Designing a nanobody against a cupin domain protein

Target, an (S)-ureidoglycine aminohydrolase cupin domain-containing protein: MSNLTFVDQNNLPEPRKGQPAPDRLVEGNPQFLSWDIAQTADGVVRSGVWEATPGAYRSIKGETFEVCVILSGVSELTEDGCEPRRIGAGDSFVMHPGFVGTWKVIETTRKLWVCRD

Starting binder, a 121-residue nanobody: QVQLQESGGGLVQPGGSLRLSCAASGFTLSSYDMSWVRQAPGEGREWVSSITGGDGNLWYADSVKGRFTIARDNVKNTLYLLMDSLKSDDTAVYYCAKGFGFLLGSARTYWGQGTQVTVSS

Computed backbone of the complex, before any changes:
């Protein structure tokens, strides 16, 4: 077994399909796709690809530390009490444990993520 | 210590409904990914639905989307699966699990004892 895994965006397997819970929905009807790519043996660190269609929802990280790189699309991320930030392809950021905010998907957005719970 | 206890299974006719419950203790349910997984006789475990910790996003297998609803009650520390429009193919033991994606089936996955759902005319 190799210790090197490539993320091939043009050859992703079947995704899991999701949506925000009704009490977290802010606008529209965003629909999510998620692909699991890799994890540590203990499952503490995980990585994958996520995609969302236009709409807005509450983003709450709880105990999760998550690094994100936007691969495509346009979204707006707003932490509660802060100014909105427009994000698009090539942007990267970290959502720390305790993050609470709103993710507005303007154009279908895809991200590469790494998280630790 | 982490414990999960399912209830609410039973015998129903096709087209019927059931609500499964999973009482959690030893951890705050809303902080972790939680899943329902089912196992029909002679088959492997099949992921059904998950709710992710923190943000509460809902995830469904294609076979149940539109018919099943996953939910949680943070006050009661309880996970639910509302099953509507039940079909004979839904007959299985339903397990509550702490985990989602890669974590299901790992050493860190915690499972309940399961509750039997039987759909028969």
């Amino acid at each position: 077994m190799s210790n090197l895994t490539f993320v091939d965006q043009n050859n992703l397997p079947e995704p899991r399909k999701g949506q925000p819970a009704p009490d977290r929905l802010v606008e529209g009807n965003p629909q999510f796709l998620s692909w699991d790519i890799a994890q540590t043996a203990d499952g503490v660190v995980r990585s994958g690809v996520w995609e969302a269609t236009p709409g807005a929802y509450r983003s709450i990280k709880g105990e999760t530390f998550e690094v994100c790189v936007i691969l495509s699309g346009v979204s707006e991320l707003t932490e509660d009490g802060c100014e909105p930030r427009r994000i698009g392809a090539g942007d990267s950021f970290v959502m720390h444990p305790g993050f609470v905010g709103t993710w507005k998907v303007i154009e279908t957005t895809r991200k590469l993520w790494v998280c630790r719970d | 210590q982490v414990q999960l206890q399912e209830s609410g299974g039973g015998l129903v006719q096709p087209g019927g409904s059931l609500r499964l419950s999973c009482a959690a203790s030893g951890f705050t349910l809303s902080s972790y990914d939680m899943s329902w997984v089912r196992q029909a006789p002679g088959e492997g475990r099949e992921w059904v639905s998950s709710i992710t910790g923190g943000d509460g996003n809902l995830w469904y297998a294609d076979s149940v989307k539109g018919r099943f609803t996953i939910a949680r009650d943070n006050v009661k520390n309880t996970l639910y699966l509302l099953m509507d429009s039940l079909k004979s193919d839904d007959t299985a033991v339903y397990y509550c699990a702490k985990g989602f994606g890669f974590l299901l089936g790992s050493a860190r996955t915690y499972w309940g004892q399961g509750t039997q759902v039987t759909v028969s005319s």

The site includes the target's strand from Arg16 to Pro20, the aromatic residues Phe32, Trp50 and Tyr57, and loops bearing Arg24, Asp42 and Lys61. All structures and binding outcomes here are computed, not measured. Every change is made to the binder, and each design is compared with the parent sequence, meaning the best so far. Numbering is sequential along each chain and follows no antibody scheme.

1. Is the design with p.Asn57Val and p.Arg108Asn worth pursuing for binding? Prediction: No, it binds worse. In CDR2, Val57 rests against target Phe32 as asparagine does. In CDR3, Arg108 hydrogen-bonds to the backbone of target Asp42 and lies against Asp42 and Val44, whereas the shorter, neutral Asn108 holds no lasting contact. That loss may outweigh new contacts elsewhere in CDR2, though neither change is isolated.

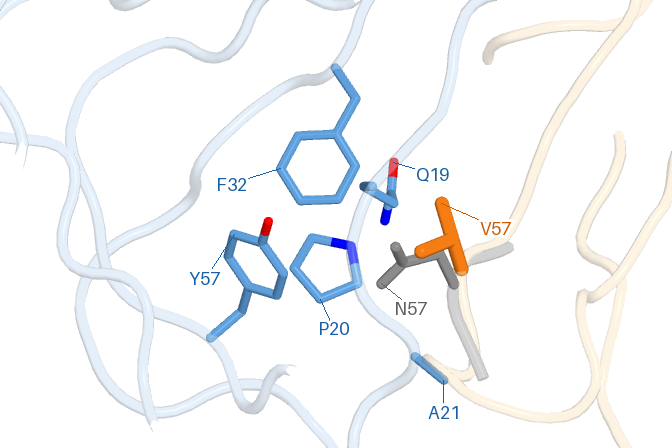
Position of p.Asn57Val near target Phe32 and Tyr57, with the old side chain gray, the new one orange and target residues blue. Each close-up shows one of several predicted models, with close polar atoms joined by dashes; the text goes by what most predictions agree on, which may be fewer bonds.

2. Might the design with p.Asp55Trp and p.Trp59Asp bind more poorly? Prediction: Yes, far poorer binding is expected. In the parent sequence, the Asp55 backbone hydrogen-bonds to target Arg24 and Ile60, while Trp59 covers target Arg16, Lys17, Gly18, Phe32 and Ser34. The variant cannot be placed reliably. Losing the broad ring at 59 or adding bulk at 55 could each disrupt CDR2's fit.

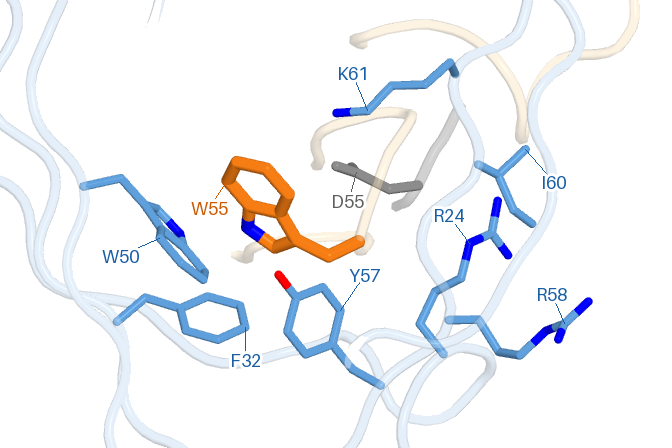
Position of p.Asp55Trp, with target Arg24, Ile60 and Lys61.

3. Does p.Asn57Gln improve, impair or maintain binding? Prediction: It likely maintains it. The longer amide still touches target Phe32, and binder Trp59 adds contacts with target Leu33 and Trp50. These bring no clear benefit, so the parent sequence stays.

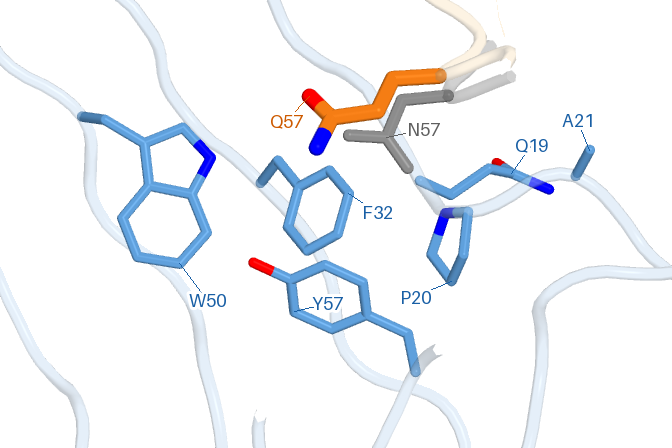
Position of p.Asn57Gln, with target Phe32, Trp50 and Tyr57.

4. If p.Gly101Asn were adopted, would it be worth keeping? Prediction: Not especially; binding barely changes. This CDR3 residue goes from grazing target Arg16 and Asp36 to grazing Gln39 and Arg46. Binder Leu104 gains contact with target Gln39, while binder Phe102 leaves target Asp36, Ile37 and Ala38. The loop seems to trade contacts without net gain.

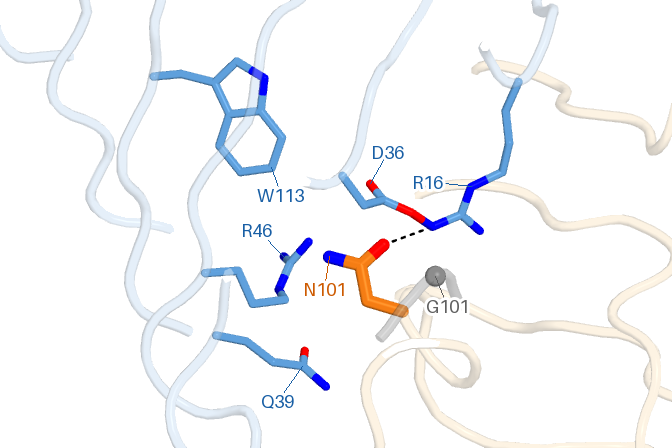
Position of p.Gly101Asn, with target Arg16, Asp36, Gln39 and Arg46.

5. Would p.Asp55Arg with p.Phe102Gly make a stronger or weaker binder? Prediction: Weaker. Arg55 keeps the backbone hydrogen bond to target Arg24 but loses the one to Ile60, and brings positive charge to a basic region. Gly102 gives up the ring's packing along target Asp36 to Gln39, and its backbone bond moves from Gln39 to Asp36. Binder Leu103 partly fills in. Either change could cause the decline.

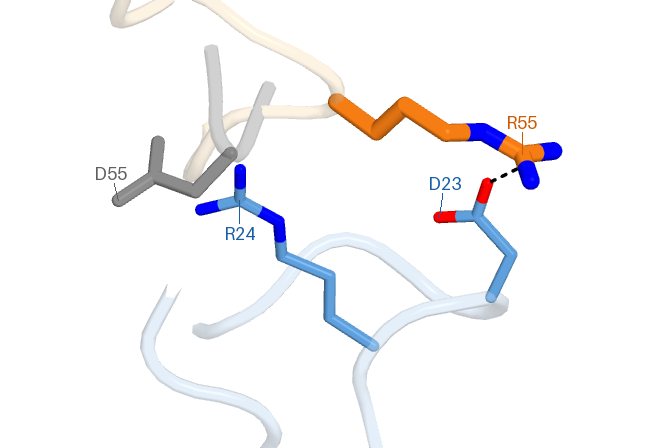
Position of p.Asp55Arg, with target Asp23 and Arg24 and the old binder laid onto the new pose.

6. Is p.Gly56Ala with p.Phe100Arg affinity-enhancing or affinity-reducing? Prediction: Expected to be enhancing. Where Gly56 only skims the target, Ala56 forms a backbone-to-backbone hydrogen bond with target Ala21 and leans on Arg24. Binder Asp55 also gains a salt bridge to target Lys61. In CDR3, Arg100 gives up phenylalanine's contact with target Arg16 and sits near the like-charged target Arg46. A better-seated CDR2 is plausible, but the credit cannot be divided. Both changes enter the parent sequence.

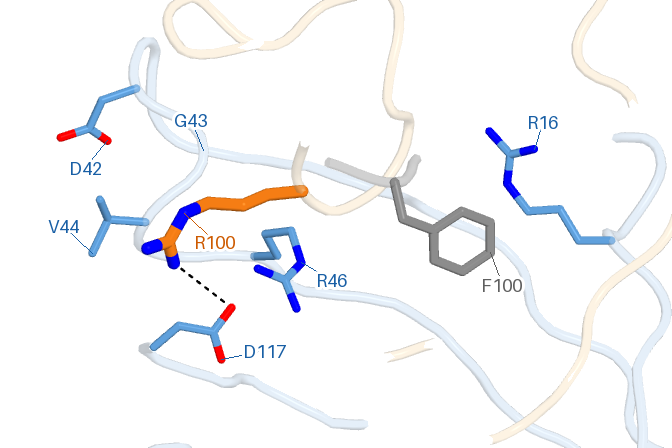
Position of p.Phe100Arg, with target Arg16, Gly43, Val44 and Arg46.

7. Is p.Gly101Asn worth pursuing in this parent sequence? Prediction: No, it binds worse. Glycine merely brushes target Arg46; asparagine presses against it and hydrogen-bonds to target Gln39. However, binder framework residue Lys65 loses its contacts with target Lys17 and Gln19. The local gain may shift the binder unfavorably, and the contrast with design 4 suggests that neighbors matter.

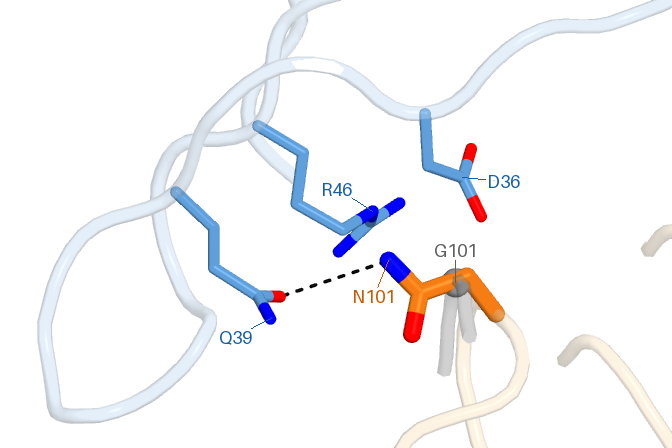
Position of p.Gly101Asn, with target Asp36, Gln39 and Arg46.

8. Might p.Leu58Thr with p.Arg100Ser weaken binding? Prediction: Yes, much poorer binding is expected. Thr58 retains leucine's backbone bond to target Gln19 and its contact with Ala21, even adding a hydrogen bond to the Gln19 backbone. Ser100 scarcely reaches target Arg46, removing the like-charge pairing. These contacts do not explain the large decline.

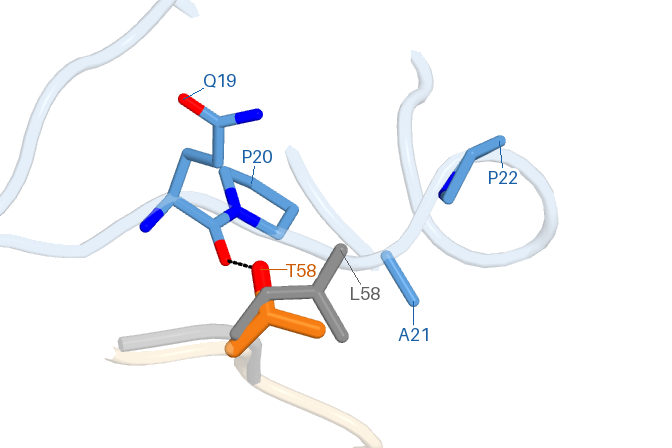
Position of p.Leu58Thr, with target Gln19, Pro20 and Ala21.

9. Does p.Asp55Glu with p.Arg100Tyr improve, impair or maintain binding? Prediction: It likely impairs it. Glu55 keeps the salt bridge to target Lys61 but exchanges hydrogen bonds with target Arg24 and Ile60 for one with Ser59. Tyr100 lies on target Arg16, as the original phenylalanine does, in place of arginine's approach to Arg46. Binder Trp59 and Lys65 lose some packing, which may contribute; neither change can be singled out.

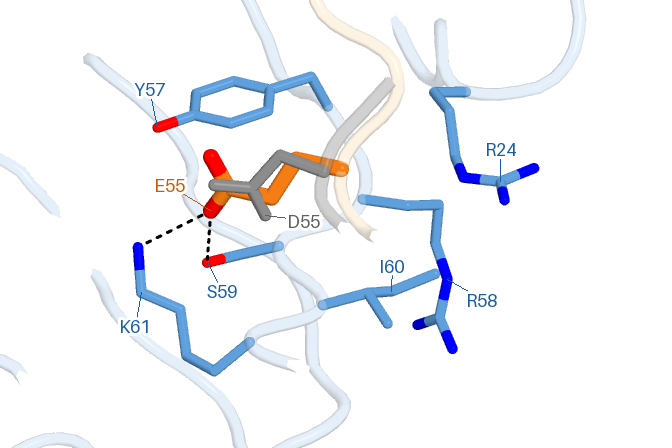
Position of p.Asp55Glu, with target Arg24, Ser59, Ile60 and Lys61.

10. Would p.Asn57Phe be worth keeping for binding purposes? Prediction: Not especially; binding is about the same. The ring preserves contact with target Phe32 and also reaches target Tyr57. This aromatic patch appears to accommodate a larger side chain without rewarding it.

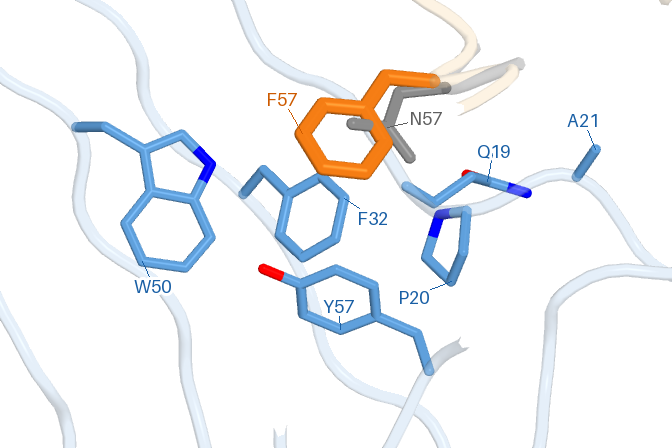
Position of p.Asn57Phe, with target Phe32, Trp50 and Tyr57.

11. If p.Asp55Leu were made, would the binder be stronger or weaker? Prediction: Far weaker. Asp55 hydrogen-bonds to target Arg24 and Ile60 and pairs with Lys61; with leucine, no dependable binding arrangement emerges. Leucine has a similar branched shape but no charge or side-chain hydrogen bonding, so this lone change suggests that the carboxylate matters.

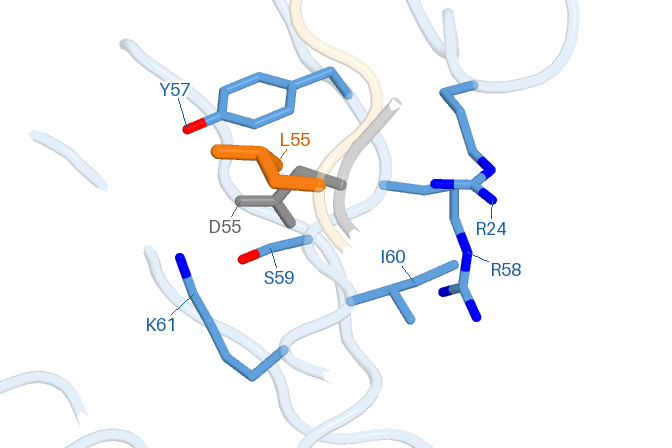
Position of p.Asp55Leu, with target Arg24, Ile60 and Lys61 and the variant laid onto the earlier design's pose.

12. Should p.Asp55Gly with p.Phe102Glu enhance or reduce affinity? Prediction: Expected to reduce it greatly. Glycine removes the acid that pairs with target Lys61, and glutamate replaces a ring that rests on target Arg16 in this parent sequence. The variant's placement is too uncertain to describe new contacts. Losing the acid fits design 11, though the CDR3 change may also hurt.

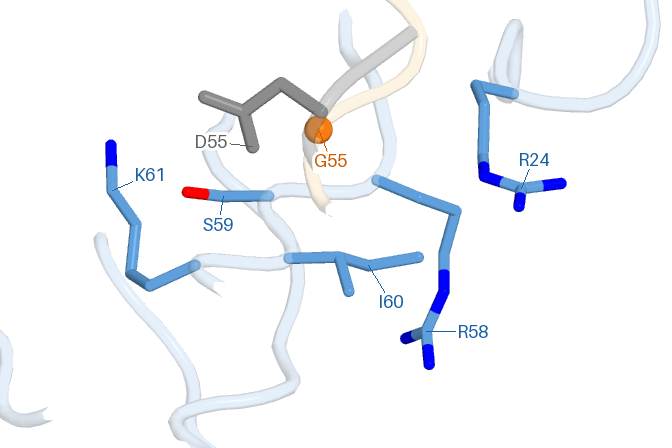
Position of p.Asp55Gly, with target Arg24, Ile60 and Lys61.

13. Is the design with p.Leu58Val and p.Leu103Asp worth pursuing? Prediction: No, it binds far worse. Val58 keeps the backbone bond to target Gln19 and the contact with Ala21. Asp103 hydrogen-bonds to target Gln39, where leucine has no stable partner, and binder Arg100 gains a salt bridge to target Asp36. Against this, binder Lys65 loses target Lys17 and Gln19. As in design 8, branching close to the backbone at 58 may be unsuitable, but the contacts leave the size of the loss unexplained.

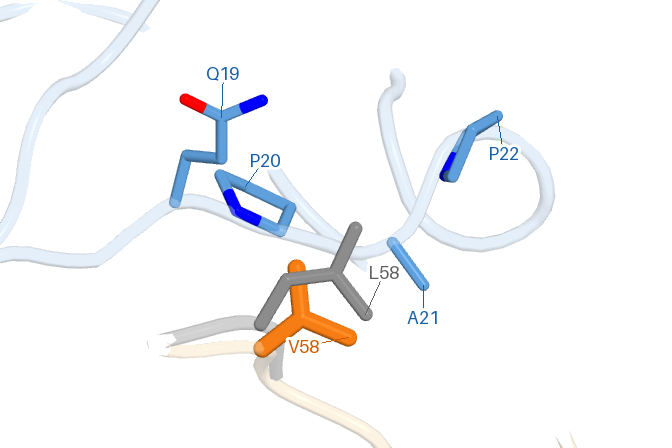
Position of p.Leu58Val, with target Gln19, Pro20 and Ala21.

14. Might the p.Gly54Trp design bind more poorly? Prediction: No; it should bind better. This CDR2 position keeps its backbone hydrogen bond to target Arg24, and the new indole spreads over target Ile60, Lys61 and Gly62. Binder Leu58 also gains packing against target Gln19 and Pro20. Covering surface that glycine cannot reach probably explains the gain, and Trp54 joins the parent sequence.

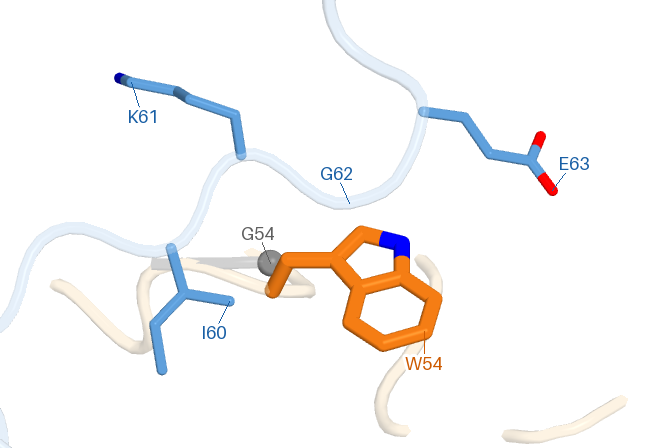
Position of p.Gly54Trp, with target Ile60, Lys61 and Gly62.

15. Does p.Asp55Glu with p.Asn57Gln improve, impair or maintain binding? Prediction: It likely improves it. Glu55 gives up the bonds from its own backbone to target Arg24 and Ile60, but its side chain still binds Lys61 and the Ile60 backbone and now hydrogen-bonds to target Ser59. Gln57 stays on target Phe32, while binder Trp59 reaches target Trp50. Given designs 3 and 9, the benefit may depend on the pairing or on having Trp54 and Arg100 in the binder. Both changes are carried forward.

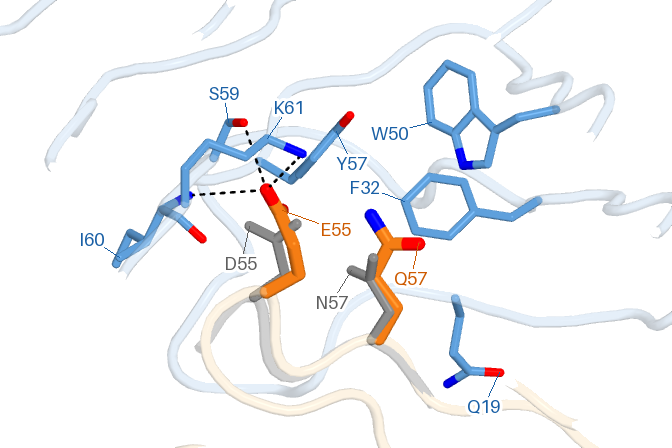
Positions of p.Asp55Glu and p.Asn57Gln, with target Phe32, Ser59, Ile60 and Lys61.

16. If p.Gln57Leu and p.Arg100Thr were adopted, would they be worth keeping? Prediction: No, binding declines sharply. Leu57 adds target Pro20 and Tyr57 to the existing Phe32 contact. Arg100 lies against target Gly43 and Val44, but the short Thr100 finds no consistent partner. Lost reach at 100 is a plausible cause, although leucine's effect is not tested separately.

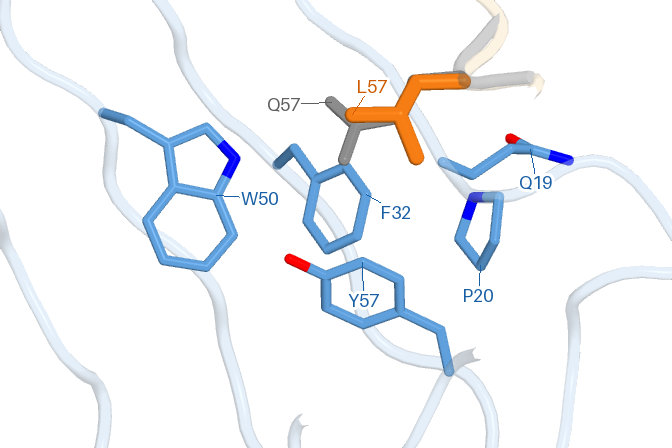
Position of p.Gln57Leu, with target Pro20, Phe32 and Tyr57.

17. Would p.Gly101Ala with p.Leu103Asp make a stronger or weaker binder? Prediction: Neither; it is comparable to before. Both positions start with little contact. Ala101 now touches target Arg16, Asp103 hydrogen-bonds to target Gln39, and binder Arg100 bonds to target Gln39 and the Gly43 backbone. The cost of taking polar groups out of water may offset these bonds. The parent sequence stays.

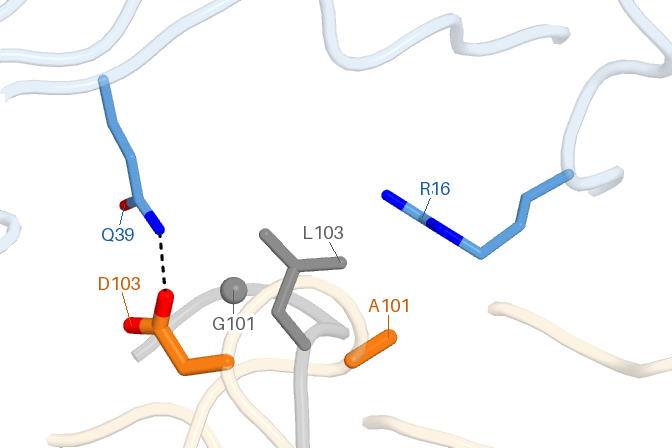
Positions of p.Gly101Ala and p.Leu103Asp, with target Arg16 and Gln39 and the old binder laid onto the new pose.

The best overall is design 15, carrying p.Gly54Trp, p.Asp55Glu, p.Gly56Ala, p.Asn57Gln and p.Phe100Arg. It is predicted to bind far better than the starting nanobody, and its interface is modelled with confidence.

Final sequence: QVQLQESGGGLVQPGGSLRLSCAASGFTLSSYDMSWVRQAPGEGREWVSSITGWEAQLWYADSVKGRFTIARDNVKNTLYLLMDSLKSDDTAVYYCAKGRGFLLGSARTYWGQGTQVTVSS

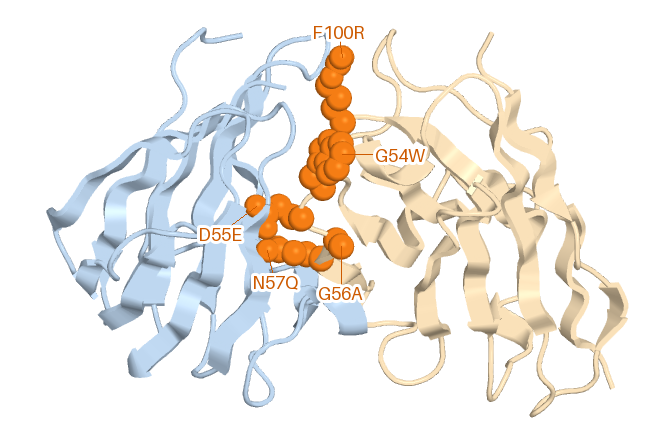
The whole final complex, with the target pale blue, the binder pale orange and side chains that differ from the start as orange spheres.

The predictions favor an interface built around CDR2. Binder Ala56, Leu58 and framework Tyr60 pair their backbones with target Ala21, Gln19 and Lys17, respectively, while binder Trp59 supplies a broad aromatic surface. A tryptophan at binder position 54 covers target Ile60 to Gly62, and an acid at 55 meets target Lys61, with glutamate favored alongside binder Trp54 and Gln57. Binder position 57 accepts either an amide or a phenyl ring against target Phe32.

In CDR3, the predictions favor keeping the long arginines at 100 and 108 beside target Asp42 to Val44, despite the nearby target Arg46. The clearest thing to avoid is removing the acid at binder position 55. Designs that replace binder Leu58, Trp59, Arg100, Phe102 or Arg108 also fare worse, though that evidence comes only from paired changes. Extra contacts from binder positions 101 and 103 bring no predicted gain in the designs tried, so a new hydrogen bond alone is not enough reason to keep a change.